# Side-chain swaps in a minibinder against a DUF600 family protein

The starting design was a 66-residue minibinder, modelled with its first strand paired against a strand of the target, a DUF600 family protein.

Target sequence: MTTDPTADLIRAVVTHMIGAADDWKSFSMVISLGGGRLSAVSGFAYSPDGAVSAVTARPSQIMPAVEAYLADRYPDGQALPVKFLVQFDRDVKAYEITFEDSDASRWKVTPANLDAIEAELRPTLG

Starting binder sequence: LKEILKGGKYKLIYFDELKDAEKEIKDFIKDAKKIDPKEAEKVKFYIIPNPKTKHDFFLVLKKLPQ

The two are predicted to dock like this:
């Protein structure tokens, strides 16, 4: 049991992430909210050799950590973002969390960006 | 499941509710048809429900190679 909701969120995503290559170095995971609750999870993991894998995680498995993180970050009924991007690099042990307050299309995979978005979301941490 | 992930480009999305997965498919197809109807036919979708709960709907979006 930790008192660091950010560390707990990263750990939950790492623990429950599926689709990543065994040698993954970093990931970008988009967590979307609907009605203030976790509604969708989608992202990419990146290997040292440049390979990219699609990743996700089960909402039911990460929801407690997501809810604890949001409750800590947005106390007292503050307006929640529509989605946020969790980026982590396990070699440099660095993370970045970016919030989108209103544009649900941010980071969305679309037919127009399907071939390019995995490179656009590659973490540049450290 | 591993066989679905072979070949092509993928997007993996877990949704909490089925209606959101269905909306994602509908919106993606609509947008793809606007760009190029022939390319839209190369996109396949698979929804895998969780048999133990009404949550955790796994969507695989696969773009088939040429």
């Amino acid at each position: 049991m930790t008192t660091d909701p950010t560390a707990d969120l990263i750990r939950a995503v790492v623990t429950h992430m599926i689709g990543a290559a065994d040698d993954w170095k970093s990931f970008s995971m988009v967590i979307s909210l609907g009605g203030g609750r976790l509604s969708a999870v989608s992202g990419f993991a990146y290997s040292p050799d440049g390979a990219v894998s699609a990743v996700t995680a089960r909402p039911s498995q990460i929801m407690p950590a997501v809810e604890a993180y949001l409750a800590d970050r947005y106390p007292d009924g503050q307006a929640l973002p529509v989605k946020f991007l969790v980026q982590f690099d396990r070699d440099v042990k660095a993370y970045e969390i970016t919030f989108e307050d209103s544009d649900a299309s941010r980071w969305k995979v679309t037919p127009a960006n399907l071939d390019a978005i995995e490179a656009e979301l590659r973490p540049t941490l450290g | 499941l591993k066989e679905i992930l072979k070949g092509g480009k993928y997007k993996l999305i877990y949704f909490d509710e089925l209606k959101d997965a269905e909306k994602e498919i509908k919106d993606f197809i609509k947008d793809a048809k606007k760009i190029d109807p022939k390319e839209a036919e190369k996109v396949k979708f698979y929804i895998i429900p969780n048999p133990k709960t009404k949550h955790d709907f796994f969507l695989v979006l696969k773009k088939l190679p040429q």

The binder's Leu12, Tyr14 and Asp16 formed backbone hydrogen bonds with target Ser42, Val41 and Ser39, respectively. On the binder's first helix, Phe28, Asp31, Ala32 and Ile35 gathered around Pro111 in a target loop, while its third strand reached target Ile18, Thr56, Leu114 and Asp115. All structures and effects described here are a structural model's predictions, plausible but untested by experiment. Each variant was made from, and compared with, the best design so far, called the template.

1. The swaps I13L and Y14K, both in the first strand, were predicted to destabilize the complex greatly. Ile13 had touched target Ser42, and Tyr14 had lain against target Ile18 and the loop from Thr56 to Pro59. The variant could not be placed reliably, so its contacts were unknown. A lysine near target Arg58 may have been repelled, but neither swap was tested alone.

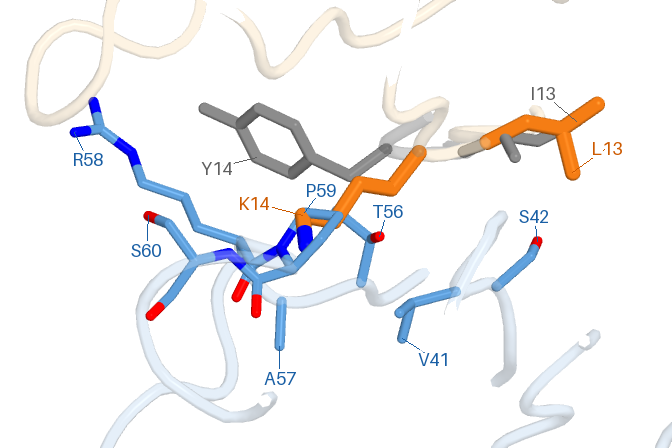
I13L and Y14K laid onto the template's pose, with old side chains gray, new ones orange, and target residues including Ser42, Thr56 and Arg58 blue. These views use one predicted model apiece and draw its polar contacts as dashes; only those that persist from model to model count as bonds in the text.

2. D31R gave a large predicted loss. Asp31, on the first helix, had rested against target Pro111, and no dependable binding position emerged with arginine. A longer, positive side chain may be a poor match for a target loop that carries Lys108.

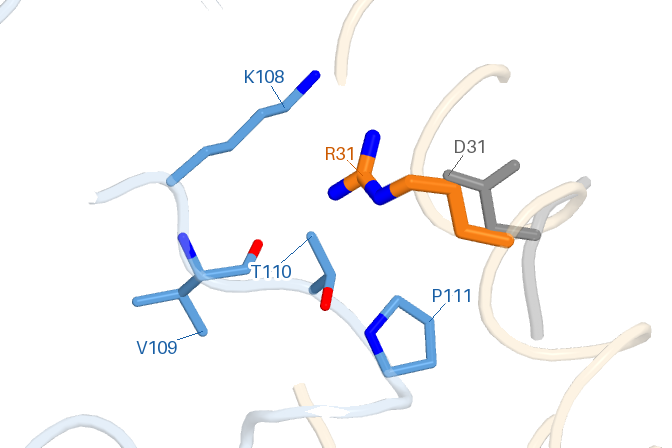
D31R laid onto the template's pose, beside target Lys108 to Pro111.

3. With K11V, the binder was predicted to bind much more tightly, and this variant became the template. Valine gave up the lysine's hydrogen bond to target Ser42 but still met target Val109. A β-branched, nonpolar residue probably suited both the binder's strand and this greasy neighbor better than a flexible, charged one. Among other shifts, binder Asp27 gained a salt bridge to target Lys108, while binder Lys63 lost one to target Asp115.

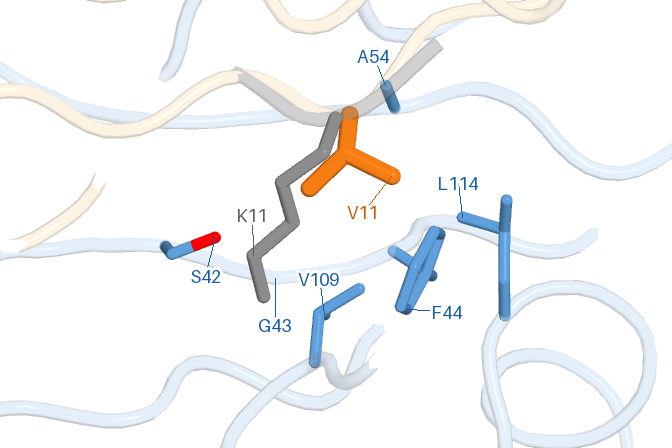
K11V with target Ser42, Phe44, Val109 and Leu114.

4. A32S with I35V was expected to make a weaker binder. Serine preserved the alanine's contact with target Pro111, but the shorter valine lost the isoleucine's hold on Pro111 and Ala112. Thinner nonpolar cover from the helix was a plausible cause, although the polar serine could also have contributed.

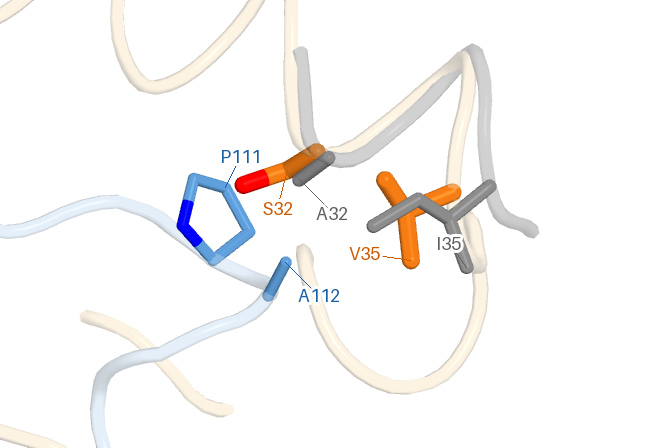
A32S and I35V beside target Pro111 and Ala112.

5. D16T, in the loop after the first strand, was predicted to destabilize the complex. Threonine kept the backbone pairing with target Ser39 and added a hydrogen bond to the backbone of target Leu38. That apparently did not make up for losing the aspartate's salt bridge, which left this position out of contact with target Arg37.

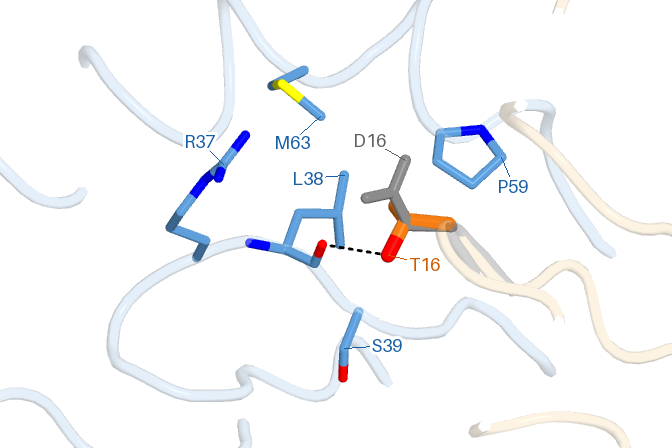
D16T near target Arg37, Leu38 and Ser39.

6. Y14N and D16Y together brought a predicted gain, and both were carried forward. Asn14 no longer reached target Ile18, but retained the backbone hydrogen bonds to target Val41 and Thr56 and the contacts along the adjoining loop. Tyr16 replaced the salt bridge with broad packing against target Arg37, Pro59 and Met63, while staying paired with Ser39. Binder Asp20 also gained a hydrogen bond to that serine. The new ring's reach may explain the gain, though the swaps were not separated.

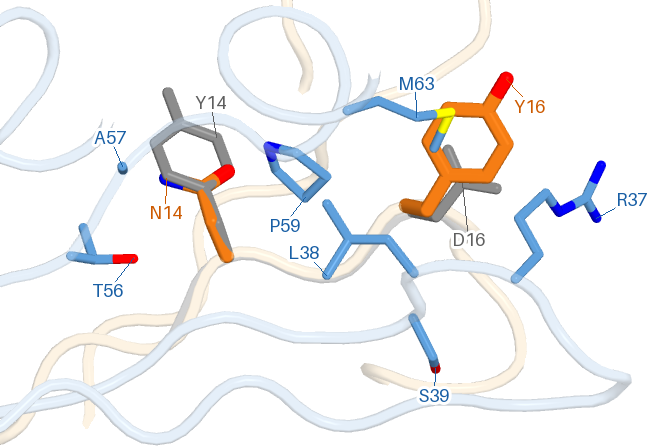
Y14N and D16Y with target Arg37, Ser39, Thr56, Pro59 and Met63.

7. Combining V11W with Y16V left predicted binding about the same. Trp11 extended beyond target Val109 to Phe44 and Leu114, whereas Val16 lost the tyrosine's contacts with target Arg37 and Met63. A gain at one site may have offset a loss at the other. The template was retained.

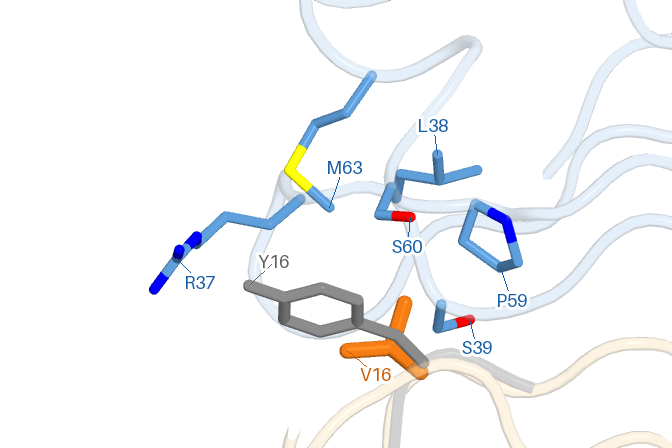
Y16V with target Arg37, Ser39, Pro59 and Met63.

8. The F28W variant was predicted to bind more weakly. In the template, Phe28 on the first helix lay against target Thr110 and Pro111, and tryptophan added target Val109 and Leu114. The wider contact did not explain the loss; the larger ring may have fitted awkwardly between helix and target.

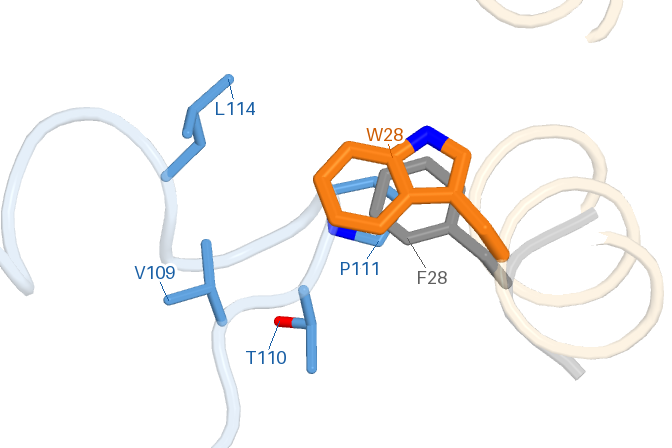
F28W against target Val109, Thr110, Pro111 and Leu114.

9. F28M also produced a predicted loss. Methionine held target Pro111 but not Thr110, and binder Asp31 and Ile35 lost their contacts with the same loop. This suggested that the rigid phenyl ring helped seat the whole helix.

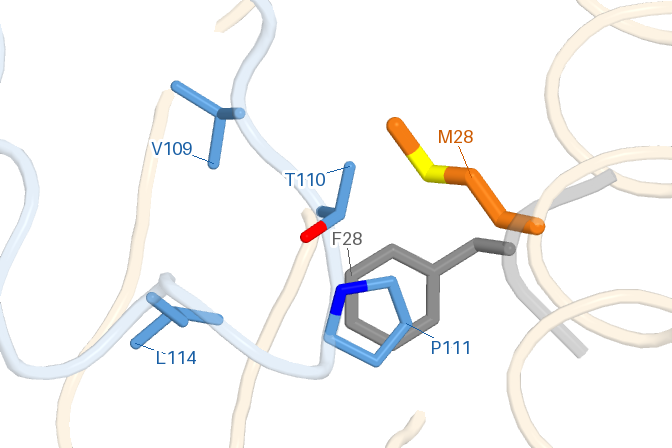
F28M beside target Val109 to Pro111 and Leu114.

10. L12I made no appreciable difference to predicted stability and was not kept. Isoleucine maintained the strand's backbone hydrogen bond to target Ser42 and its contacts with target Ala54 and Thr56, losing only Val55. The site seemed to accept either aliphatic shape.

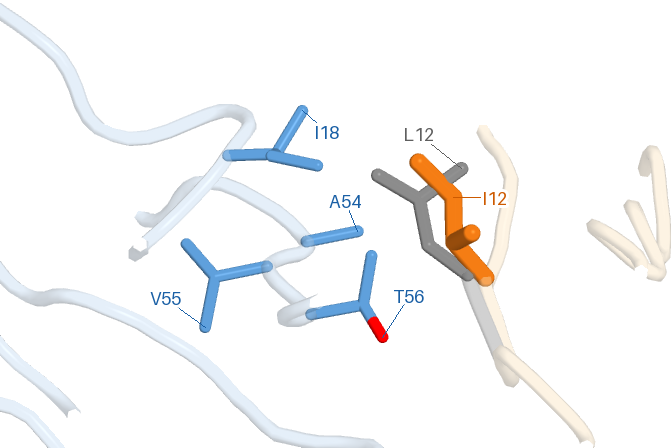
L12I with target Ile18, Ala54, Val55 and Thr56.

11. F28V was expected to give a much weaker binder. Like methionine, valine touched only target Pro111, and binder Asp31 and Ile35 again came away from the loop. It was probably too short to fill the space left by the ring.

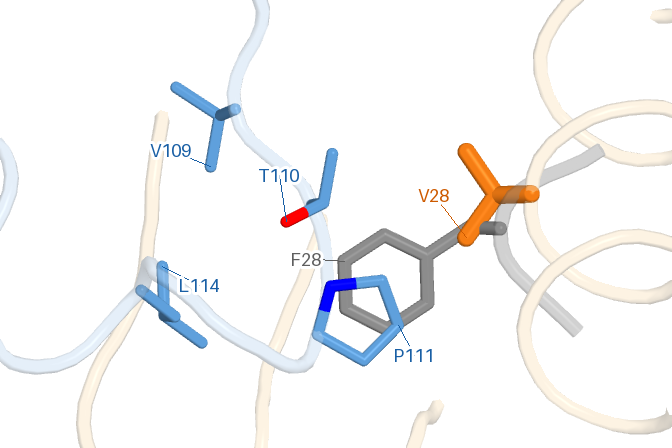
F28V near target Val109, Thr110, Pro111 and Leu114.

12. F15L, in the first strand, was predicted to destabilize the complex. Both side chains rested on target Ala40, so the local contacts offered no clear explanation. Elsewhere, the salt bridge from binder Lys63 to target Asp115, present again in this template, was lost, and one formed between binder Asp27 and target Lys108.

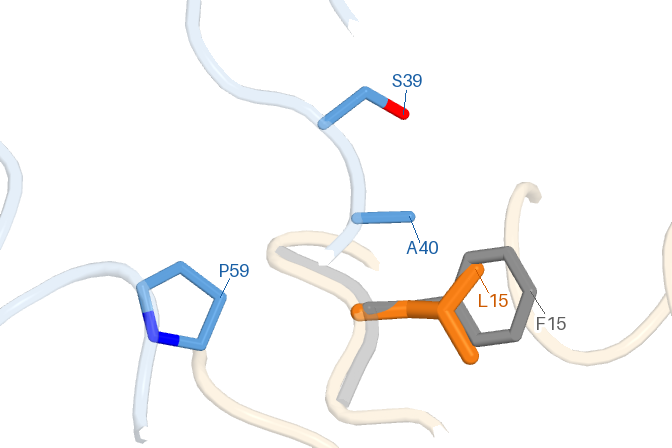
F15L with target Ser39, Ala40 and Pro59.

13. F58L was predicted to stabilize the complex and entered the template. On the binder's third strand, Phe58 had contacted target Ile18 and Thr56, whereas leucine only grazed Thr56. New contacts appeared between binder Val11 and target Phe44, and between binder Asn50 and target Arg58. The smaller side chain may have let the surrounding interface settle more closely.

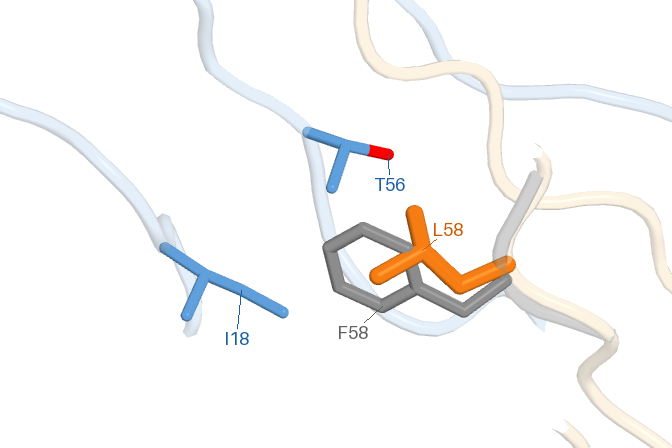
F58L beside target Ile18 and Thr56.

14. L12I paired with D20E was predicted to bind about as tightly as the template, which stayed in place. Ile12 reproduced the leucine's contacts. On the first helix, Glu20 kept the hydrogen bond to target Ser39 and gained a salt bridge to target Arg37. Binder Glu17 lost its own bridge to that arginine, so one acid apparently just replaced another.

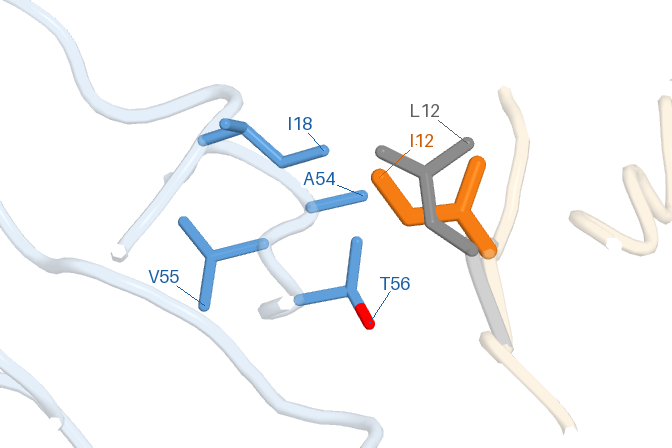
L12I near target Ile18 and Ala54 to Thr56.

15. A32V and E39W together led to a predicted loss. Val32 still touched target Pro111, and Trp39 on the second helix reached target Pro111 and Leu114, where glutamate had made no lasting contact. Extra bulk may have crowded the proline, but neither swap could be singled out.

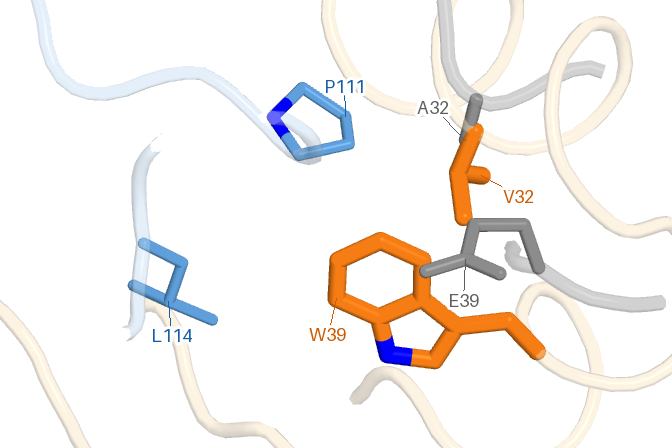
A32V and E39W with target Pro111 and Leu114.

16. With L12G, the binder was predicted to bind more weakly. The backbone hydrogen bond to target Ser42 survived, but packing against target Ala54, Val55 and Thr56 vanished, and binder Tyr10 also lost touch with Ala54. Glycine probably left a gap and made the strand more flexible.

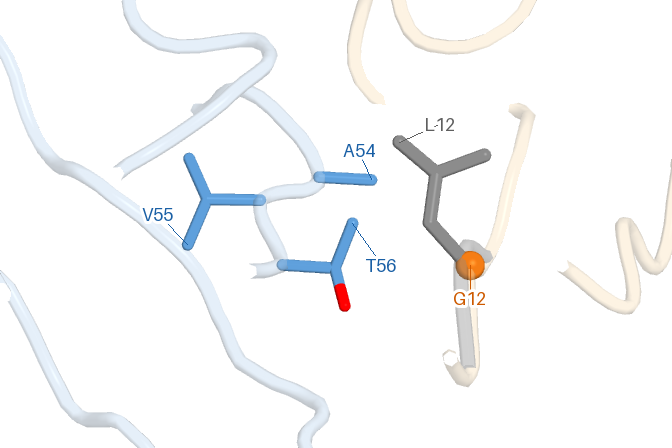
L12G beside target Ala54, Val55 and Thr56.

17. N14W was essentially neutral for predicted binding and was not adopted. Tryptophan kept the pairing with target Val41 and the contacts from target Thr56 to Pro59. It also reached target Ile18 but lost the backbone hydrogen bond to Thr56, changes that may have balanced out.

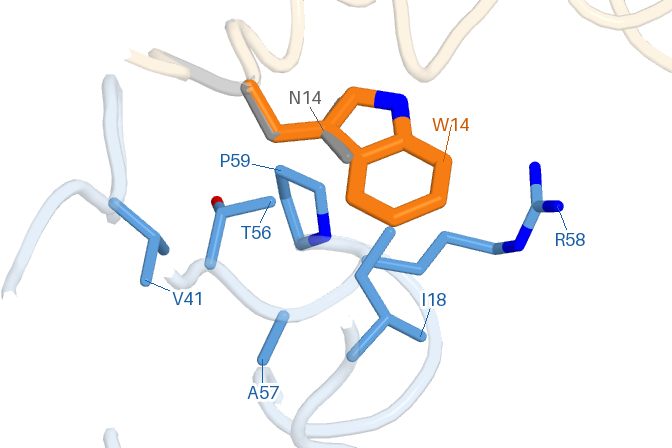
N14W with target Ile18, Val41 and Thr56 to Pro59.

18. L61I left the predicted stability much as it was, and the template stood. Leu61, on the third strand, had touched target Leu114, while isoleucine made no persistent contact with the target. That contact therefore appeared to contribute little.

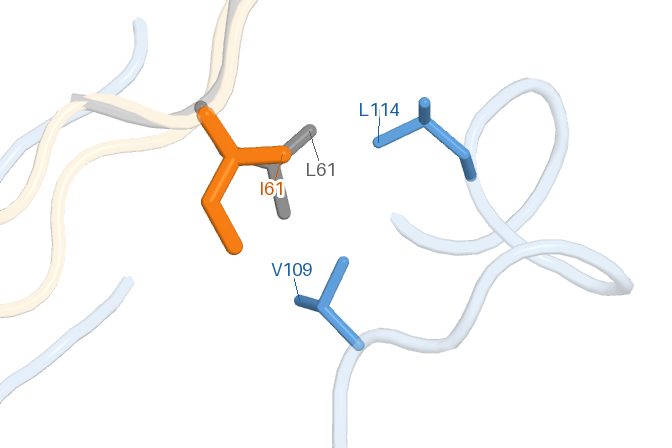
L61I near target Val109 and Leu114.

The best design overall was variant 13, which carried K11V, Y14N, D16Y and F58L and was predicted to bind much more tightly than the starting design.

Final binder sequence: LKEILKGGKYVLINFYELKDAEKEIKDFIKDAKKIDPKEAEKVKFYIIPNPKTKHDFLLVLKKLPQ

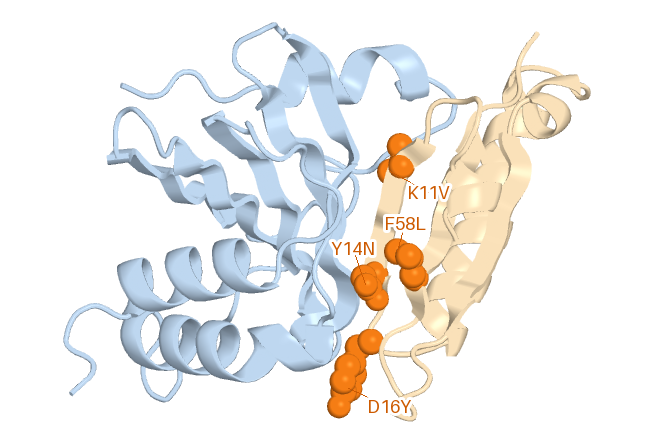
The whole final complex, with the target pale blue, the binder pale orange, and the side chains that differ from the start as orange spheres.

Against this target, the predictions favored a binder strand paired with target Ser39 to Ser42 and lined with mostly nonpolar side chains. They preferred valine to lysine at binder position 11, facing target Phe44 and Val109, leucine or isoleucine to glycine at 12, and phenylalanine to leucine at 15. Position 14 accepted asparagine or a large aromatic residue. Tyrosine at 16, introduced together with Asn14, spanned target Arg37, Pro59 and Met63, whereas threonine there was disfavored.

Around target Pro111, the predictions favored a closely fitted binder helix, with phenylalanine at 28 ahead of larger, smaller or more flexible residues, and with Asp31, Ala32 and Ile35 retained. On the third strand, leucine was preferred to phenylalanine at binder position 58. The predictions argued against arginine at 31 and, less certainly because these swaps came in pairs, against lysine at 14 and either trimming or enlarging the side chains around the proline.